Reading a modelled interface on a peptidylprolyl isomerase, mutation by mutation

The target has a single tryptophan in its whole chain, set in a helix at the binding site. Around it lie aromatic side chains, loops that expose backbone, and a strip of charged residues. The target is a peptidylprolyl isomerase from Bilateria, a member of the enzyme class that helps proline-containing chains change shape, and the sequence shown may be one domain of it.

Target: MGVNVEVLSPGDGQTYPKTGQTVVVHYTGTLANGKKFDSSRDRGVPFKFKIGKGEVIKGWDQGVAQMCVGERARLTCPPEVAYGPRGHPGVIPPNATLIFDVELLKVE

The binder is a small protein of 84 residues, built from three helices and a short tail.

Starting binder: QEEEEEEVRESLAQLLERIAQYARVVRRAERRLAANPGDEEAREELRMYRANLRTYLRALAEVRRAPSVEERREILREYLKAPV

Structure prediction before any mutation:
Amino acid sequence: MGVNVEVLSPGDGQTYPKTGQTVVVHYTGTLANGKKFDSSRDRGVPFKFKIGKGEVIKGWDQGVAQMCVGERARLTCPPEVAYGPRGHPGVIPPNATLIFDVELLKVE
Amino acid sequence: QEEEEEEVRESLAQLLERIAQYARVVRRAERRLAANPGDEEAREELRMYRANLRTYLRALAEVRRAPSVEERREILREYLKAPV
């Protein structure tokens, strides 16, 4: 029902983010049909957010919390933990399942 | 009220930075297409990132038109939660 986290490449197995810490990630997001909608790698700038604070969709707050530094994982976010029935106009359609390839670079 | 104003300033800076990032990607895709008009990957990236850029430029326009700090904060919170 929530986010699914599939490990693609292991991390350090030790450094897990705690609520309120700033995490630094790279990600590529795709729709269920495989179409990319955004990538921090294309922008050349890692993305930072305070985990567990609602700064990102629920799937990220929940999913990235399960990752350790250095880990690369596929996060599958059904709409209930993404943008729901409203979507994000211009970028994410309504009721979209989003798939993210996320790399946790560091915790600050 | 002062906490809200600081949040809006920080969020607006984030919005402007994201706009700059998308603009750079758009310009890069434009240069790739100018060099090779048959570059389908660059064409798809240009279409996608132009849509992203337009979305955040619209957000900026909405923030500038909002009459109150609270309305500006709500607009910024909605738009900056995506994409992630």

That tryptophan is Trp60. Near it are the target's Tyr27, Phe37, Phe47 and Tyr83, while Lys36, Asp38, Asp42 and Arg43 supply the charge. In the starting model, binder helix 1 lies along Asp38, Asp42 and Arg43. Helix 2 runs past Lys36 and Phe37 towards Val91, and the end of helix 3 and the tail meet Val56 and Tyr83.

No laboratory measurement stands behind what follows: the structures are computed, and each effect is called from how well a structure prediction model rates the interface. Each trial changes the running best, and a mutation is kept only if the prediction improves.

1. Would Tyr22Leu/Pro83Ser be a predicted gain or loss for binding to the target? In the starting binder, Tyr22 on helix 1 hydrogen-bonds to target Asp38 and lies against Asp38 and Arg43. Pro83, in the tail, makes only slight contact with target Tyr27, Asp38 and Tyr83. A loss, by a plain margin, so the starting binder remains the running best. Leu22 keeps just a light touch on Arg43, while Ser83 sits much as the proline did. Leucine has no hydroxyl with which to replace the hydrogen bond, which may be part of the cause, but the trial does not separate the two mutations.

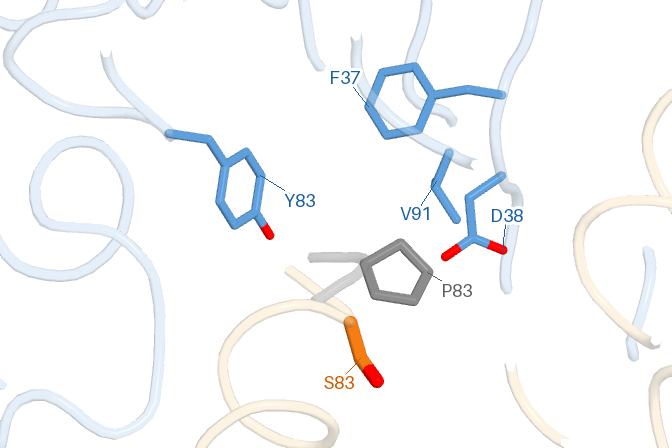
Pro83Ser with target Phe37, Asp38, Tyr83 and Val91; the old side chain is gray, the new one orange and the target's residues blue. In every panel, a dashed line is a polar contact in that particular model; the discussion ignores those that don't recur across predictions.

2. Is Glu45Arg predicted to be favourable or unfavourable for binding? Glu45, on helix 2, forms a salt bridge with target Lys36, but it also sits close to Asp42, which carries the same charge. Neither; it looks neutral, and the running best is unchanged. Arg45 gives up Lys36 and forms a salt bridge with Asp42 instead. One charge pair seems to stand in for the other.

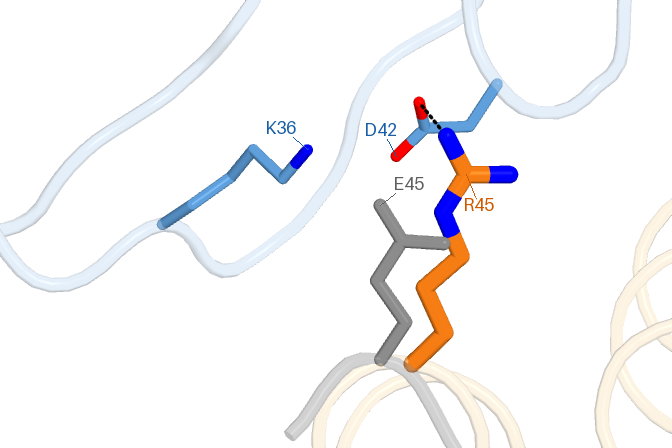
Glu45Arg with target Lys36 and Asp42.

3. Should Val25Leu go into the affinity-maturation round? Val25 is on helix 1, with its side chain against target Arg43. No; it is predicted to undermine binding badly, and valine stays. Leu25 reaches both Asp42 and Arg43, so its own contacts grow. Around it, though, Gln21 loses Val45, Tyr22 no longer lies against Asp38, and Tyr49 drops its hydrogen bond to the backbone of Ser39. The larger side chain may be disturbing its neighbours.

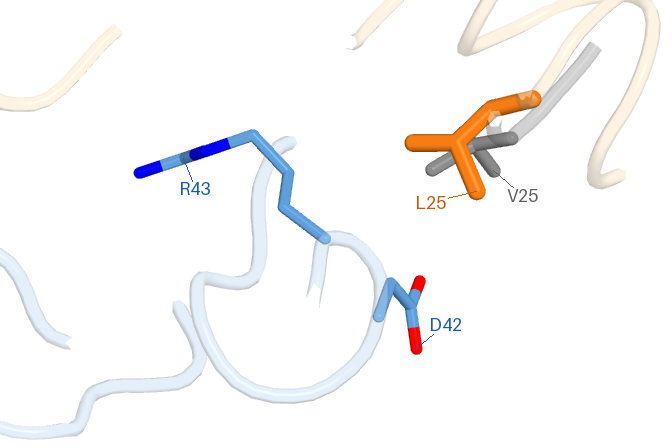
Val25Leu with target Asp42 and Arg43.

4. Would Met48Val/Val84Leu be a predicted gain or loss? Met48, on helix 2, covers target Lys36 and Phe37. Val84, the last residue of the tail, makes a backbone hydrogen bond to Tyr83. Neither one; the prediction hardly moves, and neither mutation is kept. Val48 holds Phe37 but loses Lys36. Leu84 loses the hydrogen bond and settles among Phe37, His88, Val91 and Ile92. The greasy contacts gained may offset what is lost, though the pair cannot be pulled apart.

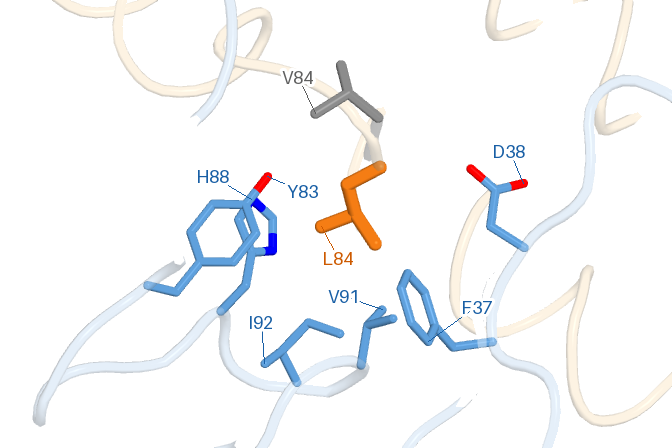
Val84Leu, with the old binder laid onto the new pose, and target Phe37, Asp38, Tyr83, His88, Val91 and Ile92.

5. Is Tyr49Phe/Pro83His predicted to be favourable or unfavourable? Tyr49, on helix 2, hydrogen-bonds to target Asp42 and to the backbone of Ser39, and rests against Asp38 and Asp42. Pro83 has only its light contacts in the tail. Unfavourable, by a large margin; the running best stands. Phe49 keeps Asp42 alone, and His83 shifts to faint contact with the target's Ile57 and Ala82. The neighbouring Val84 also loses its backbone hydrogen bond to Tyr83. Phenylalanine lacks the hydroxyl that tyrosine uses, a likely part of the loss, but histidine's share is unknown.

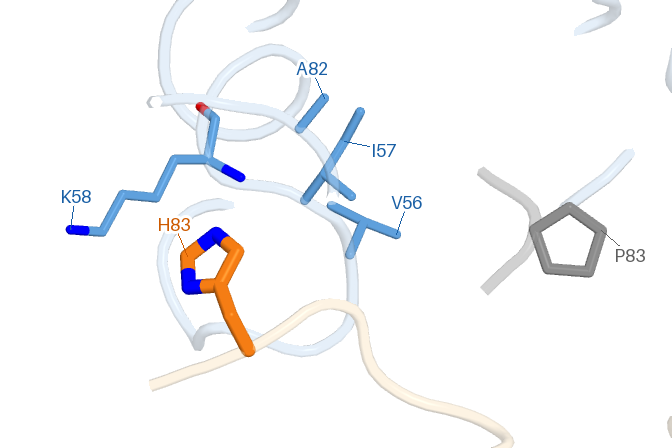
Pro83His, with the old binder laid onto the new pose, and target Val56, Ile57, Lys58 and Ala82.

6. Should Met48Phe go into the affinity-maturation round? Met48 still spans target Lys36 and Phe37 from helix 2. No; it is predicted to weaken binding plainly, and methionine stays. Phe48 keeps Phe37 but loses Lys36. Farther off, Thr55 leaves Val91 and Lys81 loses its backbone hydrogen bond to Tyr83, while Tyr22 gains a hydrogen bond to Arg43. With contacts both won and lost, the cause remains open.

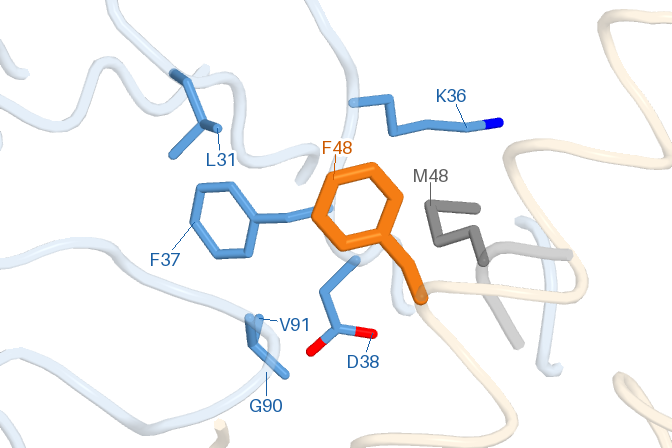
Met48Phe with target Leu31, Lys36, Phe37, Asp38, Gly90 and Val91.

7. Would Val25Leu/Tyr56Arg be a predicted gain or loss? Val25 lies against target Arg43 from helix 1; Tyr56, on helix 2, just grazes His88. A loss, and a plain one, so both original residues stay. Leu25 again meets Asp42 and Arg43, while Arg56 finds no lasting partner on the target. Arg28 loses its hydrogen bond to the backbone of Asp42, and Tyr49 loses its bond to that of Ser39. Crowding by leucine could again contribute, but the arginine cannot be ruled out.

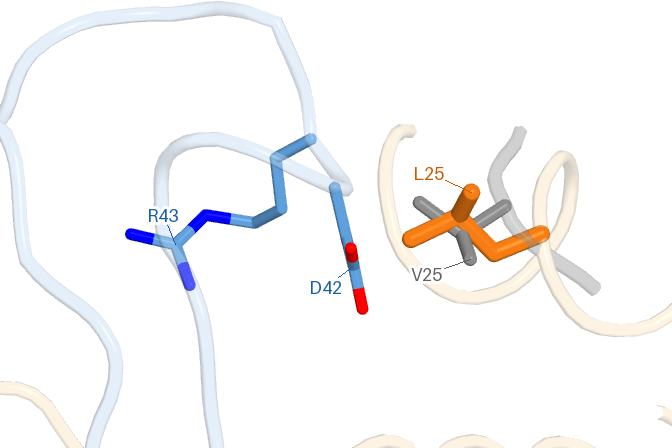
Val25Leu with target Asp42 and Arg43.

8. Is Ser11Asn/Tyr49Phe predicted to be favourable or unfavourable? Ser11, on helix 1, has no steady contact with the target. Tyr49 has its hydrogen bonds to Asp42 and the Ser39 backbone, and its contacts with Asp38 and Asp42. Unfavourable, plainly so; neither mutation is carried forward. Asn11 remains out of contact. Phe49 lies against Asp42 and Arg43, without Asp38 and without either hydrogen bond. The missing hydroxyl is the likelier cause, though the trial does not prove it.

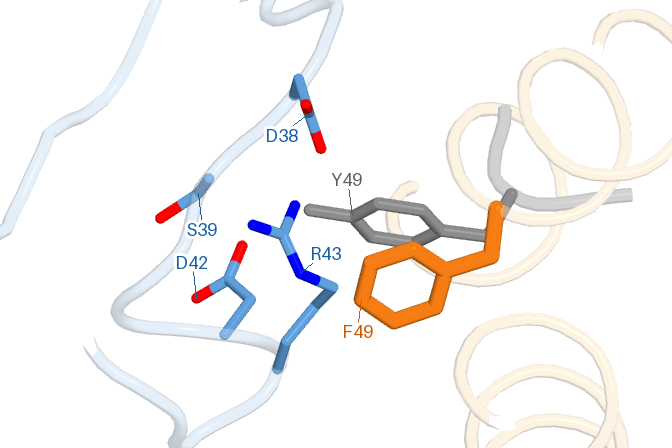
Tyr49Phe with target Asp38, Ser39, Asp42 and Arg43.

9. Should Pro83Gly go into the affinity-maturation round? Pro83 touches target Tyr27, Asp38 and Tyr83 only lightly. Optional; predicted binding seems unaffected, and proline remains in the running best. Gly83 makes a backbone hydrogen bond to Tyr27, while Val84 loses its own to Tyr83. One backbone bond replacing another may explain the balance.

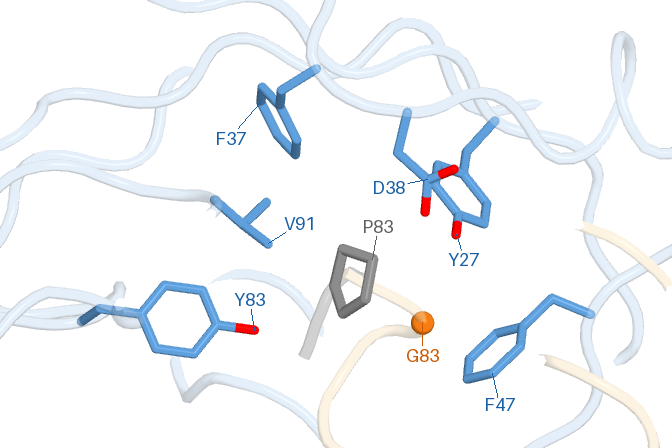
Pro83Gly with target Tyr27, Phe37, Asp38, Phe47, Tyr83 and Val91.

10. Would Met48Tyr/Asn52His be a predicted gain or loss? Both residues are on helix 2. Met48 covers target Lys36 and Phe37, and Asn52 hydrogen-bonds to the backbone of Phe37. A gain, and a plain one: both mutations are carried forward into a new running best. Tyr48 keeps the same two partners. His52 keeps the backbone hydrogen bond and adds contact with Asp38 and Val91. Nearby, Tyr22 gains a hydrogen bond to Arg43 and Ala51 meets Gly90, though Thr55 leaves Val91. Histidine's larger side chain may help by covering more surface, but the credit belongs to the pair.

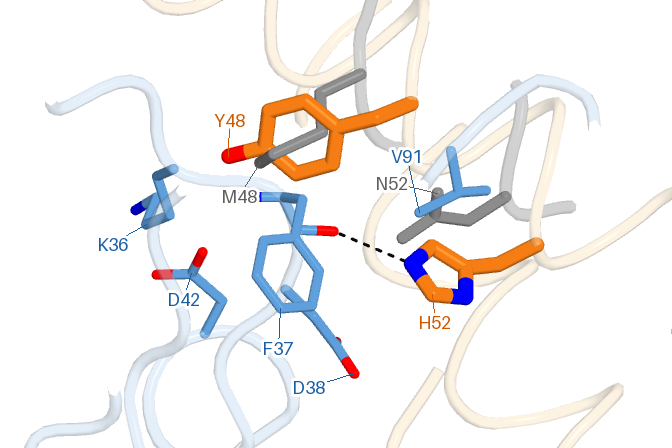
Met48Tyr/Asn52His with target Lys36, Phe37, Asp38, Asp42 and Val91.

11. Is Tyr22Asp/Ala82Leu predicted to be favourable or unfavourable? In the new running best, Tyr22 hydrogen-bonds to target Asp38 and Arg43 and lies against both. Ala82, near the end of helix 3, rests on Phe47 and shares backbone-to-backbone hydrogen bonds with Glu55 and Ile57. Unfavourable, by a large margin; both are dropped. Asp22 forms a salt bridge with Arg43 but loses Asp38. Leu82 keeps Phe47 and the bond with Ile57, but not the one with Glu55. Placing a negative charge near Asp38 is a plausible problem, though leucine may share the blame.

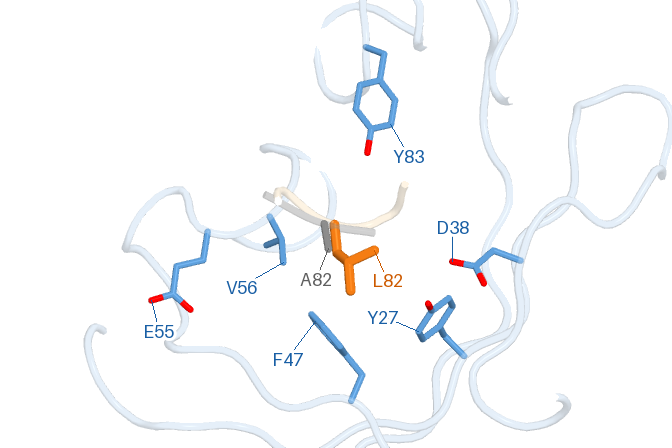
Ala82Leu with target Tyr27, Asp38, Phe47, Glu55, Val56 and Tyr83.

12. Should Gln21Phe go into the affinity-maturation round? Gln21, on helix 1, hydrogen-bonds to target Arg43 and lies against Arg43 and Val45. No; it is predicted to undermine binding severely, and glutamine stays. The model no longer places the binder with any confidence, so there are no new contacts to interpret. Phenylalanine cannot replace the side-chain hydrogen bond to Arg43, which may be one reason.

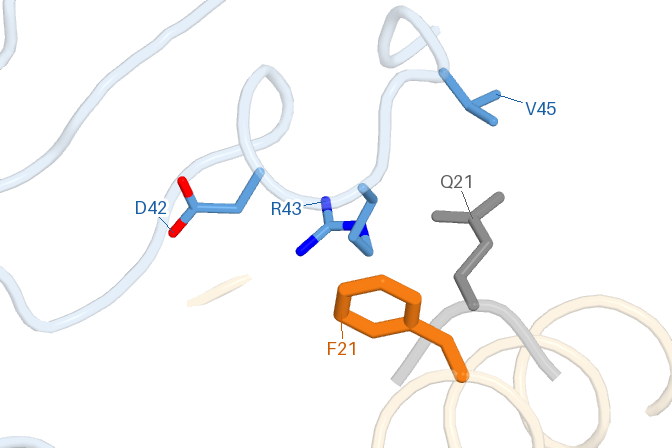
Gln21Phe with target Asp42, Arg43 and Val45.

13. Would Tyr48Ile be a predicted gain or loss? Tyr48, now part of the running best, covers target Lys36 and Phe37. A loss, of plain size, so tyrosine stays. Ile48 touches the same two residues, so its own contacts do not explain the result. The visible damage is on helix 1, where Tyr22 loses Asp38 entirely and its hydrogen bond to Arg43. How the change at position 48 leads to that is unclear.

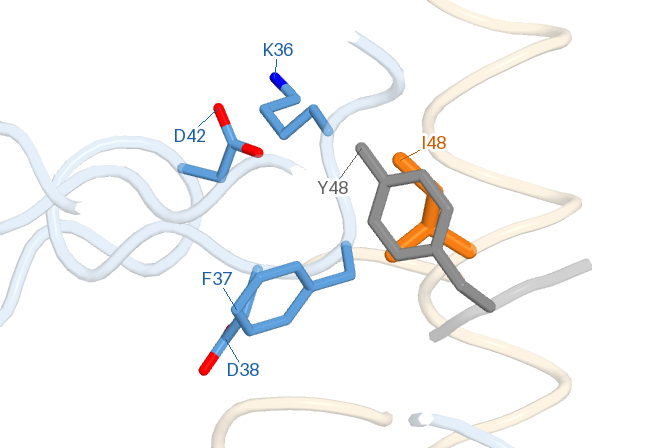
Tyr48Ile with target Lys36, Phe37, Asp38 and Asp42.

14. Is Tyr48Trp predicted to be favourable or unfavourable? The starting point is the same tyrosine, over target Lys36 and Phe37. Unfavourable, by a large margin; tyrosine stays again. Trp48 reaches Leu31, Phe37 and Val91 and hydrogen-bonds to the backbone of Lys36, an apparently richer set. Yet Val25 loses Asp42 and Ala51 loses Gly90. Tryptophan's bulk may be pushing the neighbouring contacts out of place.

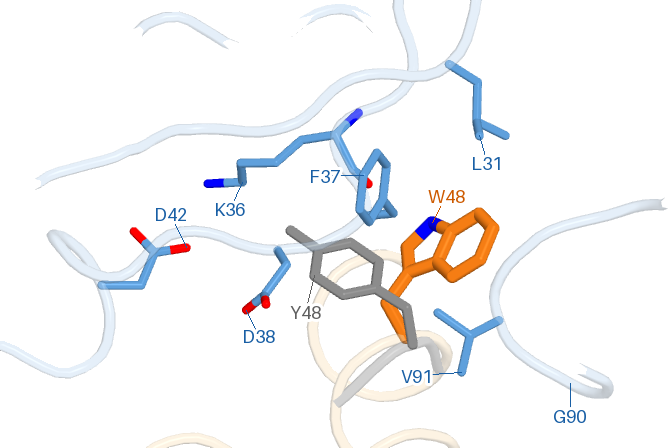
Tyr48Trp with target Leu31, Lys36, Phe37, Asp38, Asp42, Gly90 and Val91.

15. Should Thr55Asn go into the affinity-maturation round? Thr55, on helix 2, lies against target His88 in the running best. Yes; it is predicted to boost binding plainly, and Asn55 joins Tyr48 and His52 in a new running best. Asn55 hydrogen-bonds to the backbone of Pro89. The tail rearranges too: Val84 gains Val56 and Ile57, while Ala82 trades Phe47 and its backbone bonds with Glu55 and Ile57 for His88. A polar amide suits exposed backbone, which probably helps.

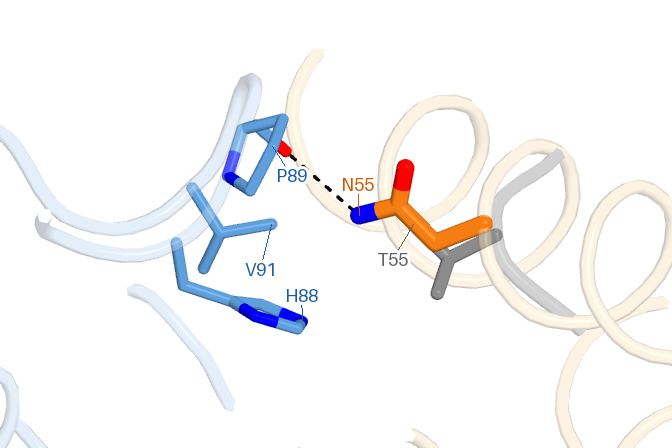
Thr55Asn with target His88, Pro89 and Val91.

16. Would Arg72Lys be a predicted gain or loss? Arg72, on helix 3, has no steady contact with the target. Neither one; the prediction is about level, and arginine stays. Lys72 is equally remote, and the only listed change is that Val84 loses Ile57. Swapping one positive side chain for another, away from the interface, would be expected to matter little.

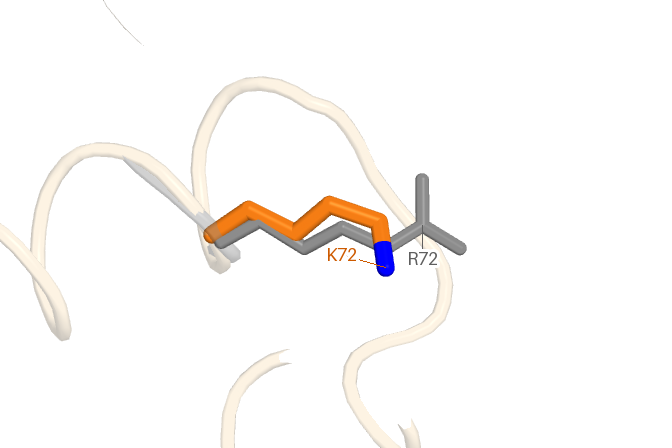
Arg72Lys, with no target residue close enough to be drawn.

17. Is Tyr48Ile/Arg77Lys predicted to be favourable or unfavourable? Tyr48 covers target Lys36 and Phe37, while Arg77, on helix 3, has no steady contact. Neither; it looks neutral, and the running best is kept. Ile48 holds the same two partners and Lys77 stays out of contact. Val84 gains Tyr27, but Val25 loses Asp42 and Arg24 loses its hydrogen bond to the backbone of Arg43. Isoleucine alone did worse before Asn55 was present; whether Asn55 or Lys77 softens its effect cannot be told.

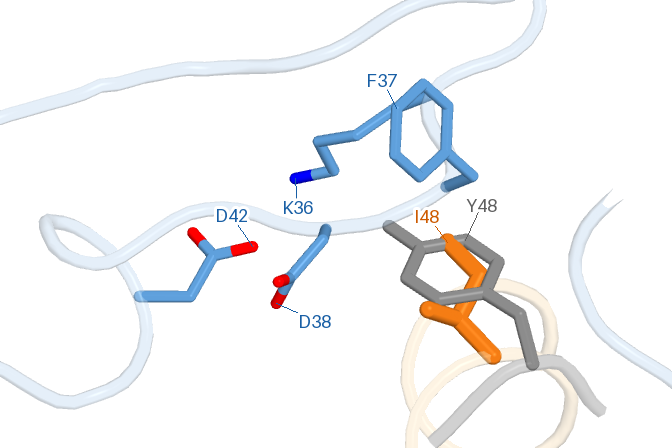
Tyr48Ile with target Lys36, Phe37, Asp38 and Asp42.

The overall best is therefore the starting binder with Met48Tyr/Asn52His/Thr55Asn. It is predicted to bind better than the start, and its modelled interface is confident.

Final binder: QEEEEEEVRESLAQLLERIAQYARVVRRAERRLAANPGDEEAREELRYYRAHLRNYLRALAEVRRAPSVEERREILREYLKAPV

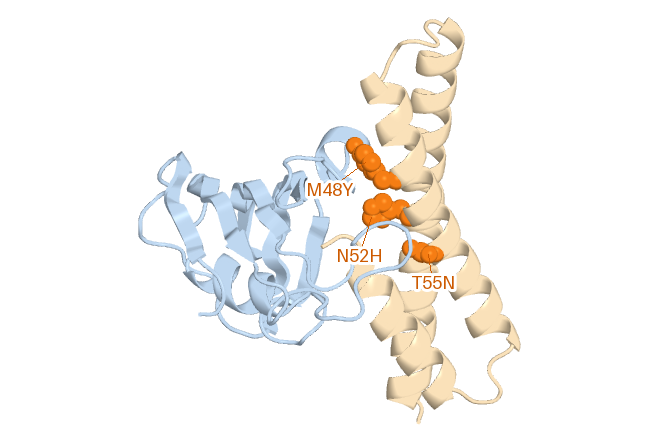
The whole final complex, with the target pale blue, the binder pale orange, and the side chains that differ from the start as orange spheres.

What does this target want from a binder? The predictions favour a helix 1 that meets the charged strip with polar side chains and little added bulk. Gln21 serves Arg43, and phenylalanine there fares very badly. Val25 is best left small, since leucine loses both alone and in a pair. Tyr22 bridges Asp38 and Arg43; leucine and aspartate both sit in losing pairs, so the case for tyrosine is good but not isolated.

On helix 2, keep the hydroxyl of Tyr49, which serves Asp42 and the Ser39 backbone; phenylalanine loses twice, each time with a companion. Position 45 accepts either charge, because Lys36 and Asp42 are both in reach. Position 48, over Lys36 and Phe37, favours tyrosine, while phenylalanine and tryptophan lose and isoleucine gives mixed results. His52 looks useful beside Phe37, Asp38 and Val91, but it is tested only together with Tyr48. Asn55 has the cleanest support, gaining on its own with a hydrogen bond to the Pro89 backbone.

In the tail, glycine at position 83 is tolerated, while serine and histidine appear only in losing pairs. Avoid extra bulk beside Asp42 and Arg43, avoid losing the polar groups that serve them, and do not judge a mutation by its own contacts alone: leucine at 25 and tryptophan at 48 both touch more of the target and are still predicted to bind far worse.